# Shaping a minibinder against chorismate lyase

The binder covers a patch of chorismate lyase from Aliikangiella made up of the N-terminal helix, the charged loop and short helix that follow it, and an exposed β-strand. The starting design, a 77-residue minibinder, lays its first strand alongside that target strand and rests its second helix on the helical part of the patch.

Target sequence: MNPQILALLCDRGSLTGRFKQVMGATPRLTKLSQGMQFVSPLERRVLGIRPRQMALVREIKMGKGEQNWLFARTVVPLRTLTGVARRISMLNDTPIGKILFGRHGAARSSMHVELTLDYPRSVAQFDLPTDQLLWQRRSIFEFDSGPLMVREVFLPDCPIYES

Starting binder: MPPDTLLGRVTITLTDDPGDSVTAHLRIRDPDGRVLGILDLHFTQRPRRSEAALIAFDERIAERIITEARAVLAAHA

A model of the two together, with the target as the first chain:
């Protein structure tokens, strides 16, 4: 693996800025869905969400032209949706990074990186083979009001797979 | 291009520690899922945080992870 690609996967800042630097282009963001949903057992365990509690879920894609580079799923517990983090519910096509890394943003407490089949069900909309391994990042951000999780799946058209 | 199957068996967790330090927690597995190694790699970031310095720091983390994971996998080949 090229060290610059792994550094992108492990980047602790804004991924949009890193795509510009490494790929030579800023990808376009498209909102796929946003609303209150029940979440996965992994998401409940890590975020402390009870099985019958809903959370705000935001799903987006990023890409260039016909290529889809990234799928992102943000899970925000209801207790977190206050103060600065409440603004997440108001996003449309704006990257969440403007809230996460802004002046009153959040601290990233951890980032998990894995090549895996265990990605969100919504990734199926991209018509992937059943056994397609993809790079996934899972980050926890801590606001004063509570945590949230961002899951990022690097889709097959992402240039990181081209070497 | 298929992913590097040896490196595809590495799970990486990065934690941001106090004092601009980072710990990389690696779990390295064989194709059958058997754990071959568990490593904690510690990095201290430079006090001055230009964009170039942050990128160089991330690249050093990545290079170290690749080196250590390959050494574990090679020892069990």
């Amino acid at each position: 693996m090229n060290p610059q690609i792994l550094a992108l996967l492990c980047d602790r800042g804004s991924l949009t800025g890193r795509f510009k630097q490494v790929m030579g282009a800023t990808p376009r963001l498209t909102k796929l869905s946003q609303g209150m949903q029940f979440v996965s057992p992994l998401e409940r365990r890590v975020l402390g969400i009870r099985p019958r509690q809903m959370a705000l879920v935001r799903e987006i894609k990023m890409g260039k032209g016909e290529q889809n580079w990234l799928f992102a799923r943000t899970v925000v517990p209801l207790r977190t949706l206050t103060g600065v983090a409440r603004r997440i519910s108001m996003l449309n096509d704006t990257p969440i990074g403007k809230i996460l890394f802004g002046r009153h943003g959040a601290a990233r407490s951890s980032m998990h990186v894995e090549l895996t089949l265990d990605y969100p069900r919504s990734v199926a909309q991209f018509d992937l083979p059943t056994d397609q391994l993809l790079w996934q990042r899972r980050s926890i951000f801590e606001f004063d009001s509570g945590p949230l999780m961002v899951r990022e799946v690097f889709l097959p058209d992402c240039p990181i797979y081209e070497s | 291009m298929p992913p590097d199957t040896l490196l595809g068996r590495v799970t990486i967790t990065l934690t941001d520690d106090p004092g601009d330090s980072v710990t990389a927690h690696l779990r390295i597995r064989d194709p059958d899922g058997r754990v071959l190694g568990i490593l904690d790699l510690h990095f201290t970031q430079r006090p001055r945080r230009s964009e170039a310095a942050l990128i160089a720091f991330d690249e050093r983390i990545a290079e170290r992870i690749i080196t250590e994971a390959r050494a574990v996998l090679a020892a069990h080949a």

Every structure and outcome here is computed, and no affinity has been measured. All mutations are in the binder, and each design is made from the running best and compared with it.

## 1. L54E

If you tried L54E, what outcome for binding would you anticipate?

Prediction: Essentially no change. Neither leucine nor glutamate makes steady contact with the target from this position in helix 2. Elsewhere, binder E59 gains a salt bridge to target R18, while binder Q45 loses its hydrogen bond to target R12 and binder R46 comes near that like charge. These shifts may cancel out. The starting design remains the running best.

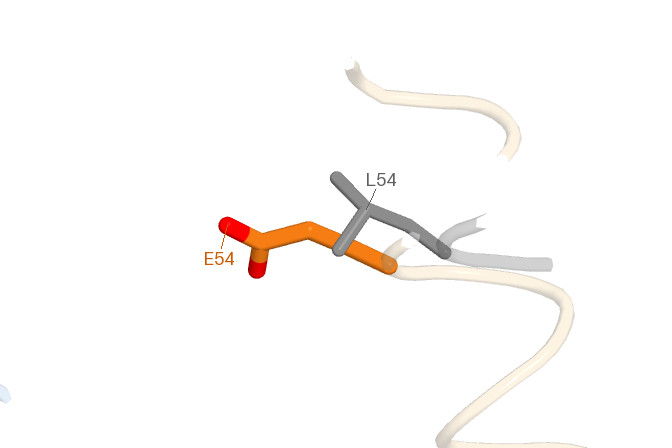
L54E has no target residue close enough to draw; in the close-ups, the old side chain is gray, the new one orange and any target residues blue. Only one of the repeated predictions is pictured each time, with dashes for its possible hydrogen bonds; the discussion ignores those that don't recur across predictions.

## 2. T11A/L54E

Is T11A/L54E favourable or unfavourable for binding?

Prediction: Favourable. In strand 1, threonine lies against target H112, whereas alanine lies against target E114. Binder E54 still has no steady partner. Since L54E alone looks neutral, T11A is the likelier cause, perhaps because a smaller side chain lets the paired strands settle more comfortably. Both mutations enter the running best.

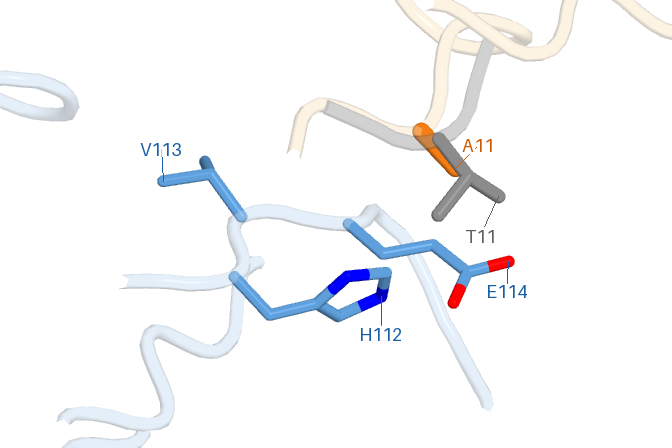
T11A is shown with target H112, V113 and E114.

## 3. F57L

Would F57L hurt the binder's grip on the target?

Prediction: No, binding should hold steady. The phenylalanine in helix 2 has no lasting target contact, and leucine only grazes target R12. A salt bridge appears between binder E54 and that arginine, without any evident benefit. The mutation is not kept.

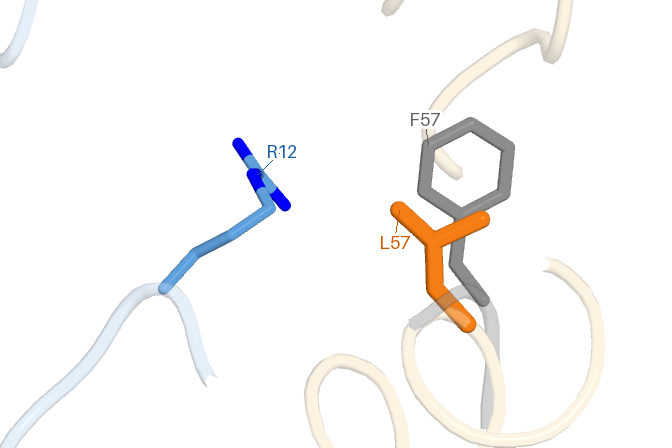
F57L is shown with target R12.

## 4. R9W

Is there any binding penalty from R9W?

Prediction: Yes, a penalty. Neither side chain at this strand 1 position holds a contact with the target, so the contacts do not explain it. Trading a flexible, charged residue for a bulky aromatic one might unsettle the strand. The binder keeps R9.

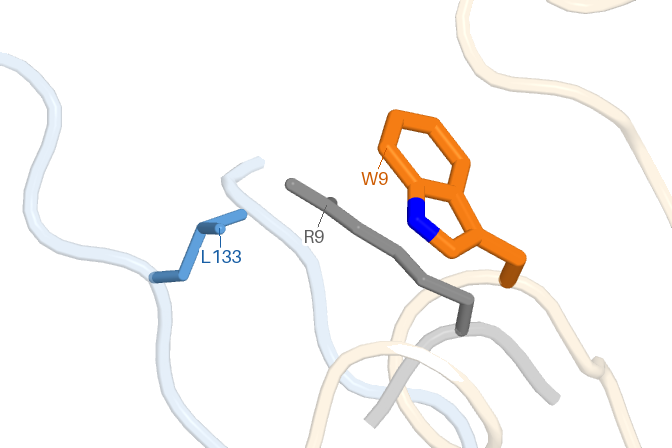
R9W is shown with target L133.

## 5. L7D/R9K/D16G/E63P

With L7D/R9K/D16G/E63P, does the binder become less sticky toward the target?

Prediction: Yes, far less sticky. The variant cannot be placed reliably on the target, so only the old contacts are known. In the running best, binder L7 touches target M1, binder E63 touches target P3, and binder R9 has no steady partner. Binder D16 forms a salt bridge with target R12 and pairs its backbone with target S109.

Glycine could loosen the strand, proline could break helix 2, and aspartate puts a charge in place of a hydrophobic contact. The blame cannot be divided among them, and all the mutations are dropped.

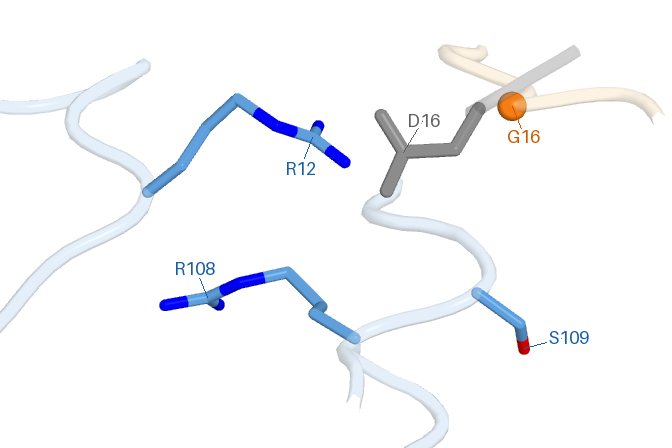
D16G is shown with target R12, R108 and S109, with the variant laid onto the earlier design's pose.

## 6. D58A

What would you expect D58A to do to binding?

Prediction: Improve it. The aspartate in helix 2 hydrogen-bonds to the backbone of target R12, but it also sits near the negative charge of target D11. Alanine nestles against target A7 and D11 instead. Relief from repulsion and a snug nonpolar fit probably outweigh the lost bond. Binder I12 also gains a hydrogen bond from its backbone to target H112. D58A joins the running best.

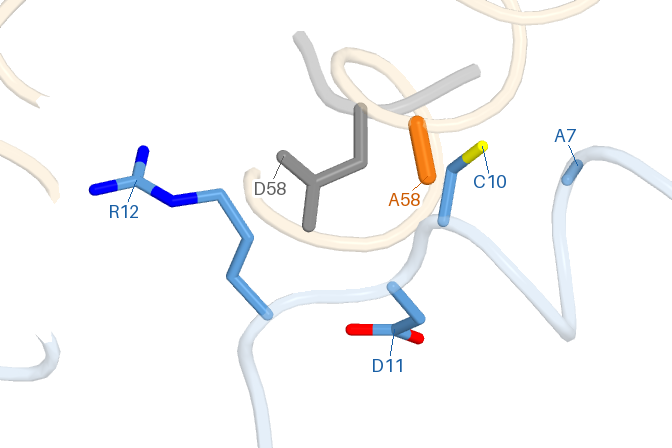
D58A is shown with target A7, C10, D11 and R12.

## 7. E54K/I66V

Does E54K/I66V count as favourable or unfavourable for binding?

Prediction: Unfavourable. Lysine removes the like-charge pairing of binder E54 with target D11 but finds no steady partner. Further along helix 2, isoleucine covers target P3 and L6, while the shorter valine touches target M1 instead. Binder Q45 also loses its hydrogen bond to target R12. Poorer hydrophobic packing is a plausible cause, though lysine near that arginine could contribute. Neither mutation is kept.

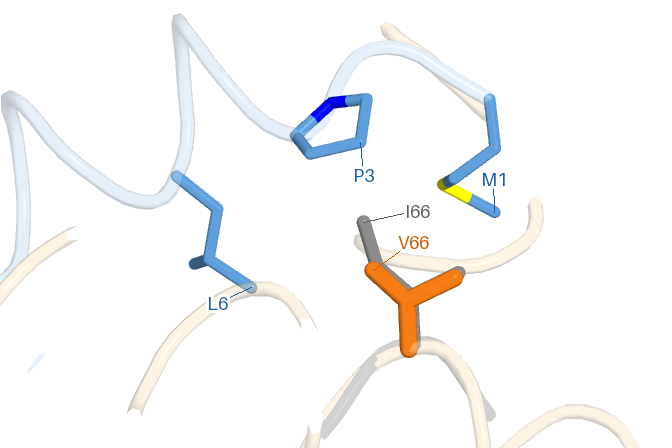
I66V is shown with target M1, P3 and L6.

## 8. L14S/A58V/E63W/I65V

Would L14S/A58V/E63W/I65V weaken the binder's hold?

Prediction: Yes, severely, and no dependable bound arrangement emerges. Beforehand, binder L14 lies against target C10 and R12 and pairs its backbone with target M111. Binder A58 fits against target A7 and D11, binder I65 meets target L6, and binder E63 has no steady contact.

Serine and the valine at 65 may leave hydrophobic surface uncovered, while the valine at 58 may crowd a tight spot. None of these effects is isolated, and the running best stands.

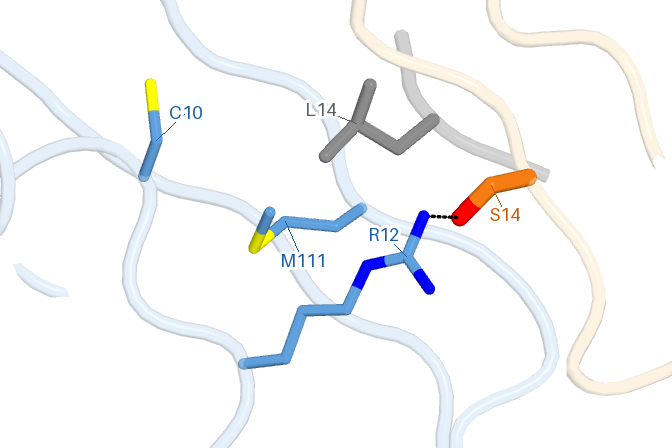
L14S is shown with target C10, R12 and M111.

## 9. E63Q

Does E63Q carry a binding penalty?

Prediction: None, and no bonus either. Glutamate has no steady target contact in the running best, and glutamine merely brushes target P3. This helix 2 position seems to lie at the rim, where removing a charge matters little. The binder keeps E63.

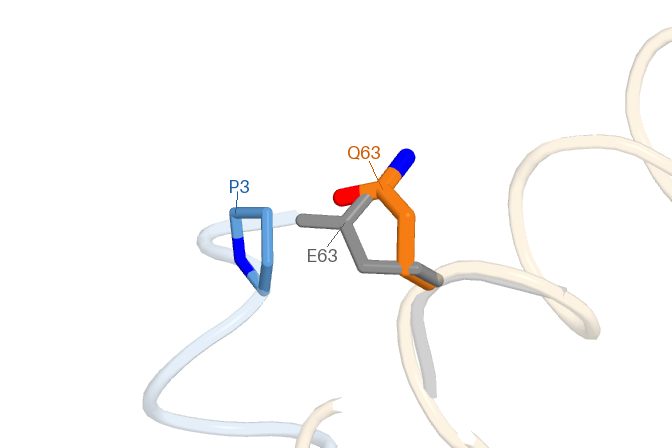
E63Q is shown with target P3.

## 10. D4V/Q45E/I66V

Does D4V/Q45E/I66V make the binder less sticky?

Prediction: Yes, less sticky. In helix 1, D4V gives up a faint contact with target M1. The loop mutation Q45E loses the hydrogen bond to target R12, and no salt bridge replaces it despite the opposite charges. Valine at 66 again touches target M1 in place of P3 and L6.

Design 7 shares both this change in packing and the loss of the Q45 bond, so either could matter. The mutations are discarded.

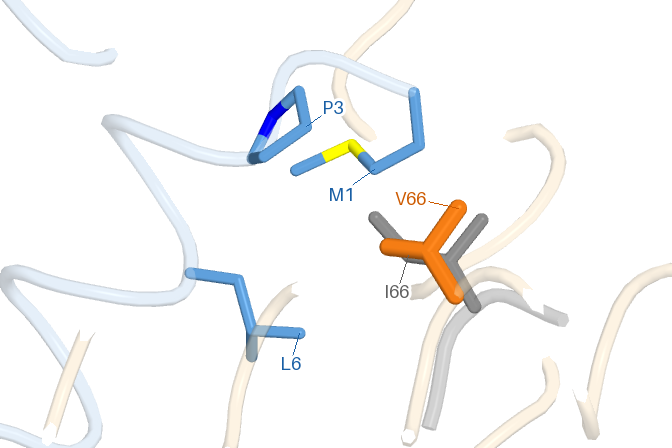
I66V is shown with target M1, P3 and L6.

## 11. D16T/I55Q/F57L

What outcome for binding would you anticipate from D16T/I55Q/F57L?

Prediction: An improvement. Threonine at 16 replaces the salt bridge to target R12 with a hydrogen bond and preserves backbone pairing with target S109. Its branched side chain also suits a strand. In helix 2, glutamine at 55 lies against target R18 as isoleucine does, and adds a hydrogen bond to target Q21, a good match for this polar patch.

Position 57 skims target R12 with either residue. F57L alone looks neutral in design 3, which points toward the other two mutations without separating them. All three are carried forward.

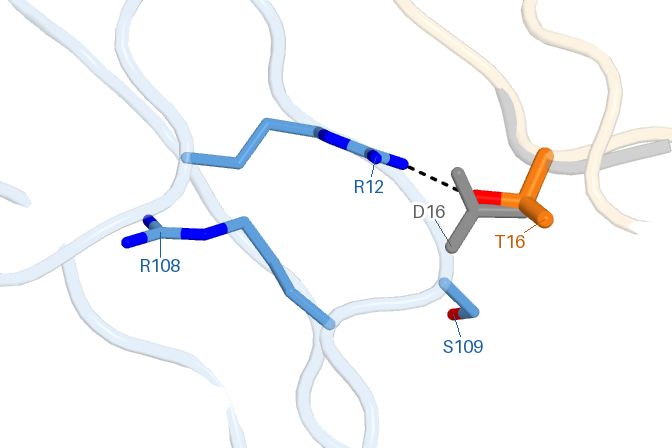
D16T is shown with target R12, R108 and S109.

## 12. I12L

Is I12L favourable or unfavourable for binding?

Prediction: Unfavourable. Both residues make backbone hydrogen bonds with target H112 and V113. Leucine even adds packing against target V113, and binder A58 gains contact with target C10, so the contacts do not account for the decline. Isoleucine's β-branched shape may support the paired strand better. The binder keeps I12.

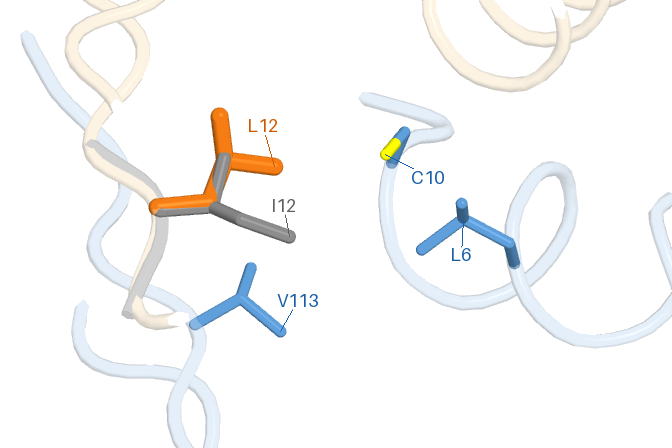
I12L is shown with target L6, C10 and V113.

## 13. G8L/S21R/P47G/A77R

Would G8L/S21R/P47G/A77R hurt the binder's grip?

Prediction: No, it should improve it. Binder G8 lightly touches target L115, but none of the new residues, in strand 2 or the loops, makes steady target contact. Binder I12 gains packing against target V113 and loses its bond to target H112, while binder L7 leaves target M1 and W135.

These changes offer no clear explanation; an indirect effect on the binder's fold or seating is possible. The mutations enter the running best together.

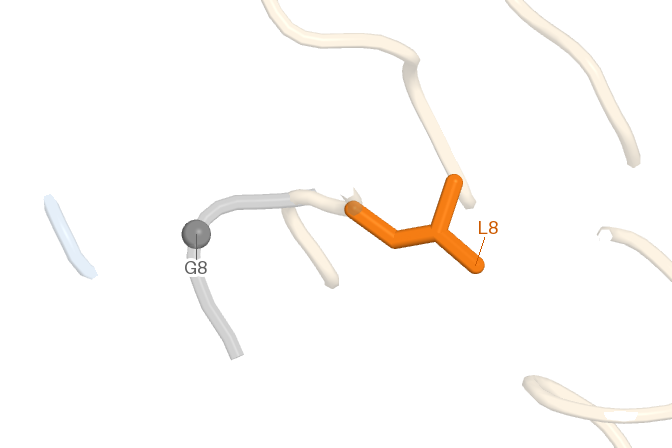
G8L is shown with the old binder laid onto the new pose and no target residue close enough to draw.

## 14. D4E

Any binding penalty from D4E?

Prediction: No penalty and no gain. The mutation lengthens an acidic side chain in helix 1, and neither version engages the target steadily. The running best is unchanged.

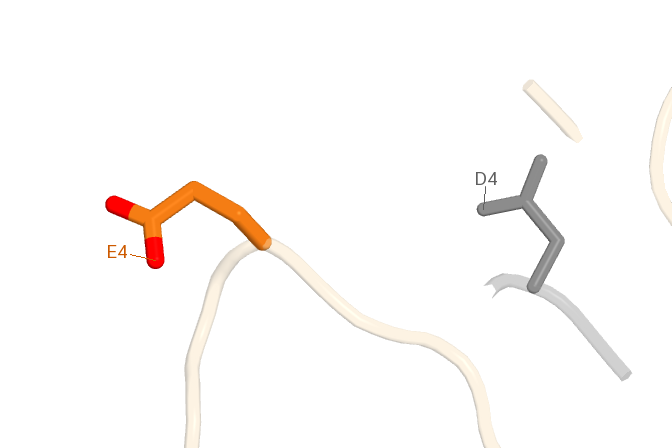
D4E is shown with the old binder laid onto the new pose and no target residue near enough to draw.

## 15. A71R/L73H

With A71R/L73H, does the binder become less sticky?

Prediction: No, about equally sticky. Both positions lie toward the end of helix 2 and lack steady target contacts before and after, which probably explains why more polar side chains are tolerated. Neither mutation is kept.

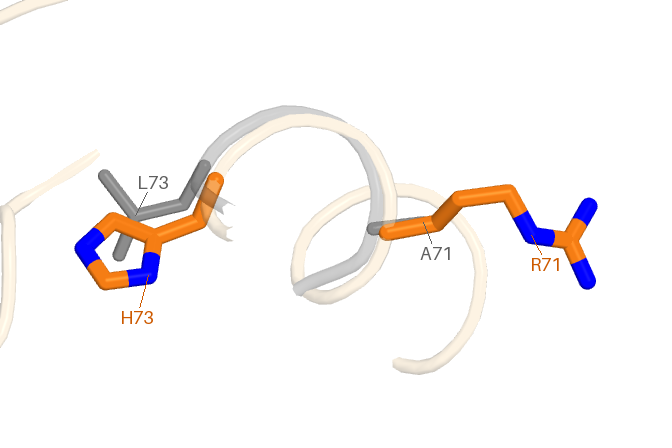
A71R and L73H are shown, with no target residue close enough to draw.

## 16. L73H/A74E

If you tried L73H/A74E, what would you expect for binding?

Prediction: Essentially no change. Old and new residues alike stay clear of the interface, so an added negative charge on this stretch of helix 2 appears to matter little. The running best stays as it is.

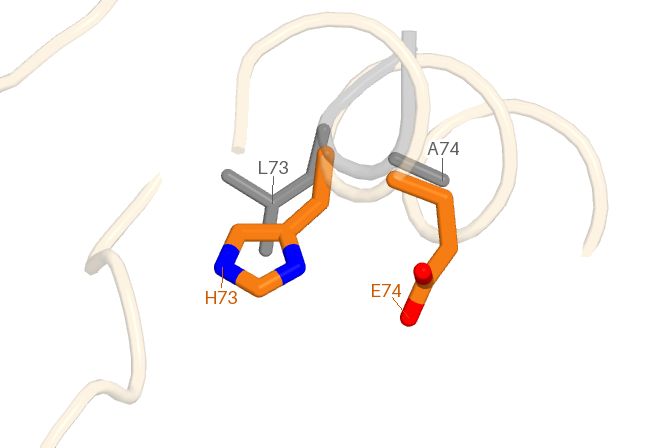
L73H and A74E are shown, with no target residue within drawing range.

## What this target wants from a binder

The overall best is design 13, which carries G8L/T11A/D16T/S21R/P47G/L54E/I55Q/F57L/D58A/A77R. It is predicted to bind far better than the start, with a confidently modelled interface.

Final binder: MPPDTLLLRVAITLTTDPGDRVTAHLRIRDPDGRVLGILDLHFTQRGRRSEAAEQALAERIAERIITEARAVLAAHR

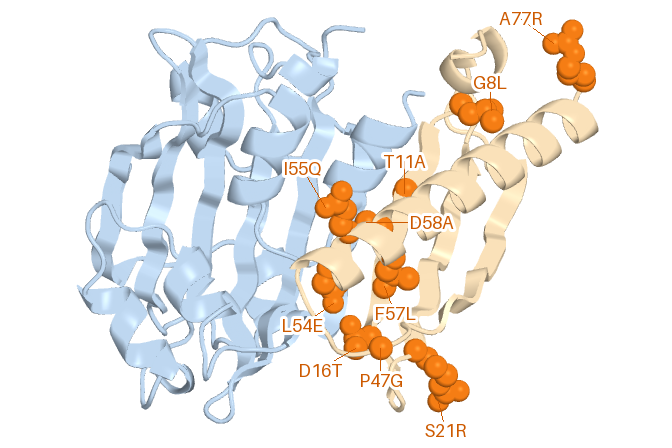
The whole final complex is shown with the target pale blue, the binder pale orange and the side chains that differ from the start as orange spheres.

The predictions favor a well-formed binder strand, with I12, L14 and T16 pairing through their backbones with target V113, M111 and S109. They prefer alanine to threonine at binder position 11 and isoleucine to leucine at 12. Binder T13 hydrogen-bonds to target H112, and binder L14 covers target C10.

Along helix 2, they favor a nonpolar face, with binder A58, I61, A62, I65 and I66 covering target P3, L6, A7 and C10. Position 58, beside target D11, does better with a small, uncharged residue. Polar groups suit the border, where binder T16, Q45 and E54 engage target R12 and binder Q55 reaches target Q21.

The predictions argue against aspartate at binder position 58 and tryptophan at 9. More tentatively, since these changes come only in combinations, they discourage shrinking the binder's hydrophobic residues at 14, 65 and 66, or putting glycine in the paired strand or proline in helix 2.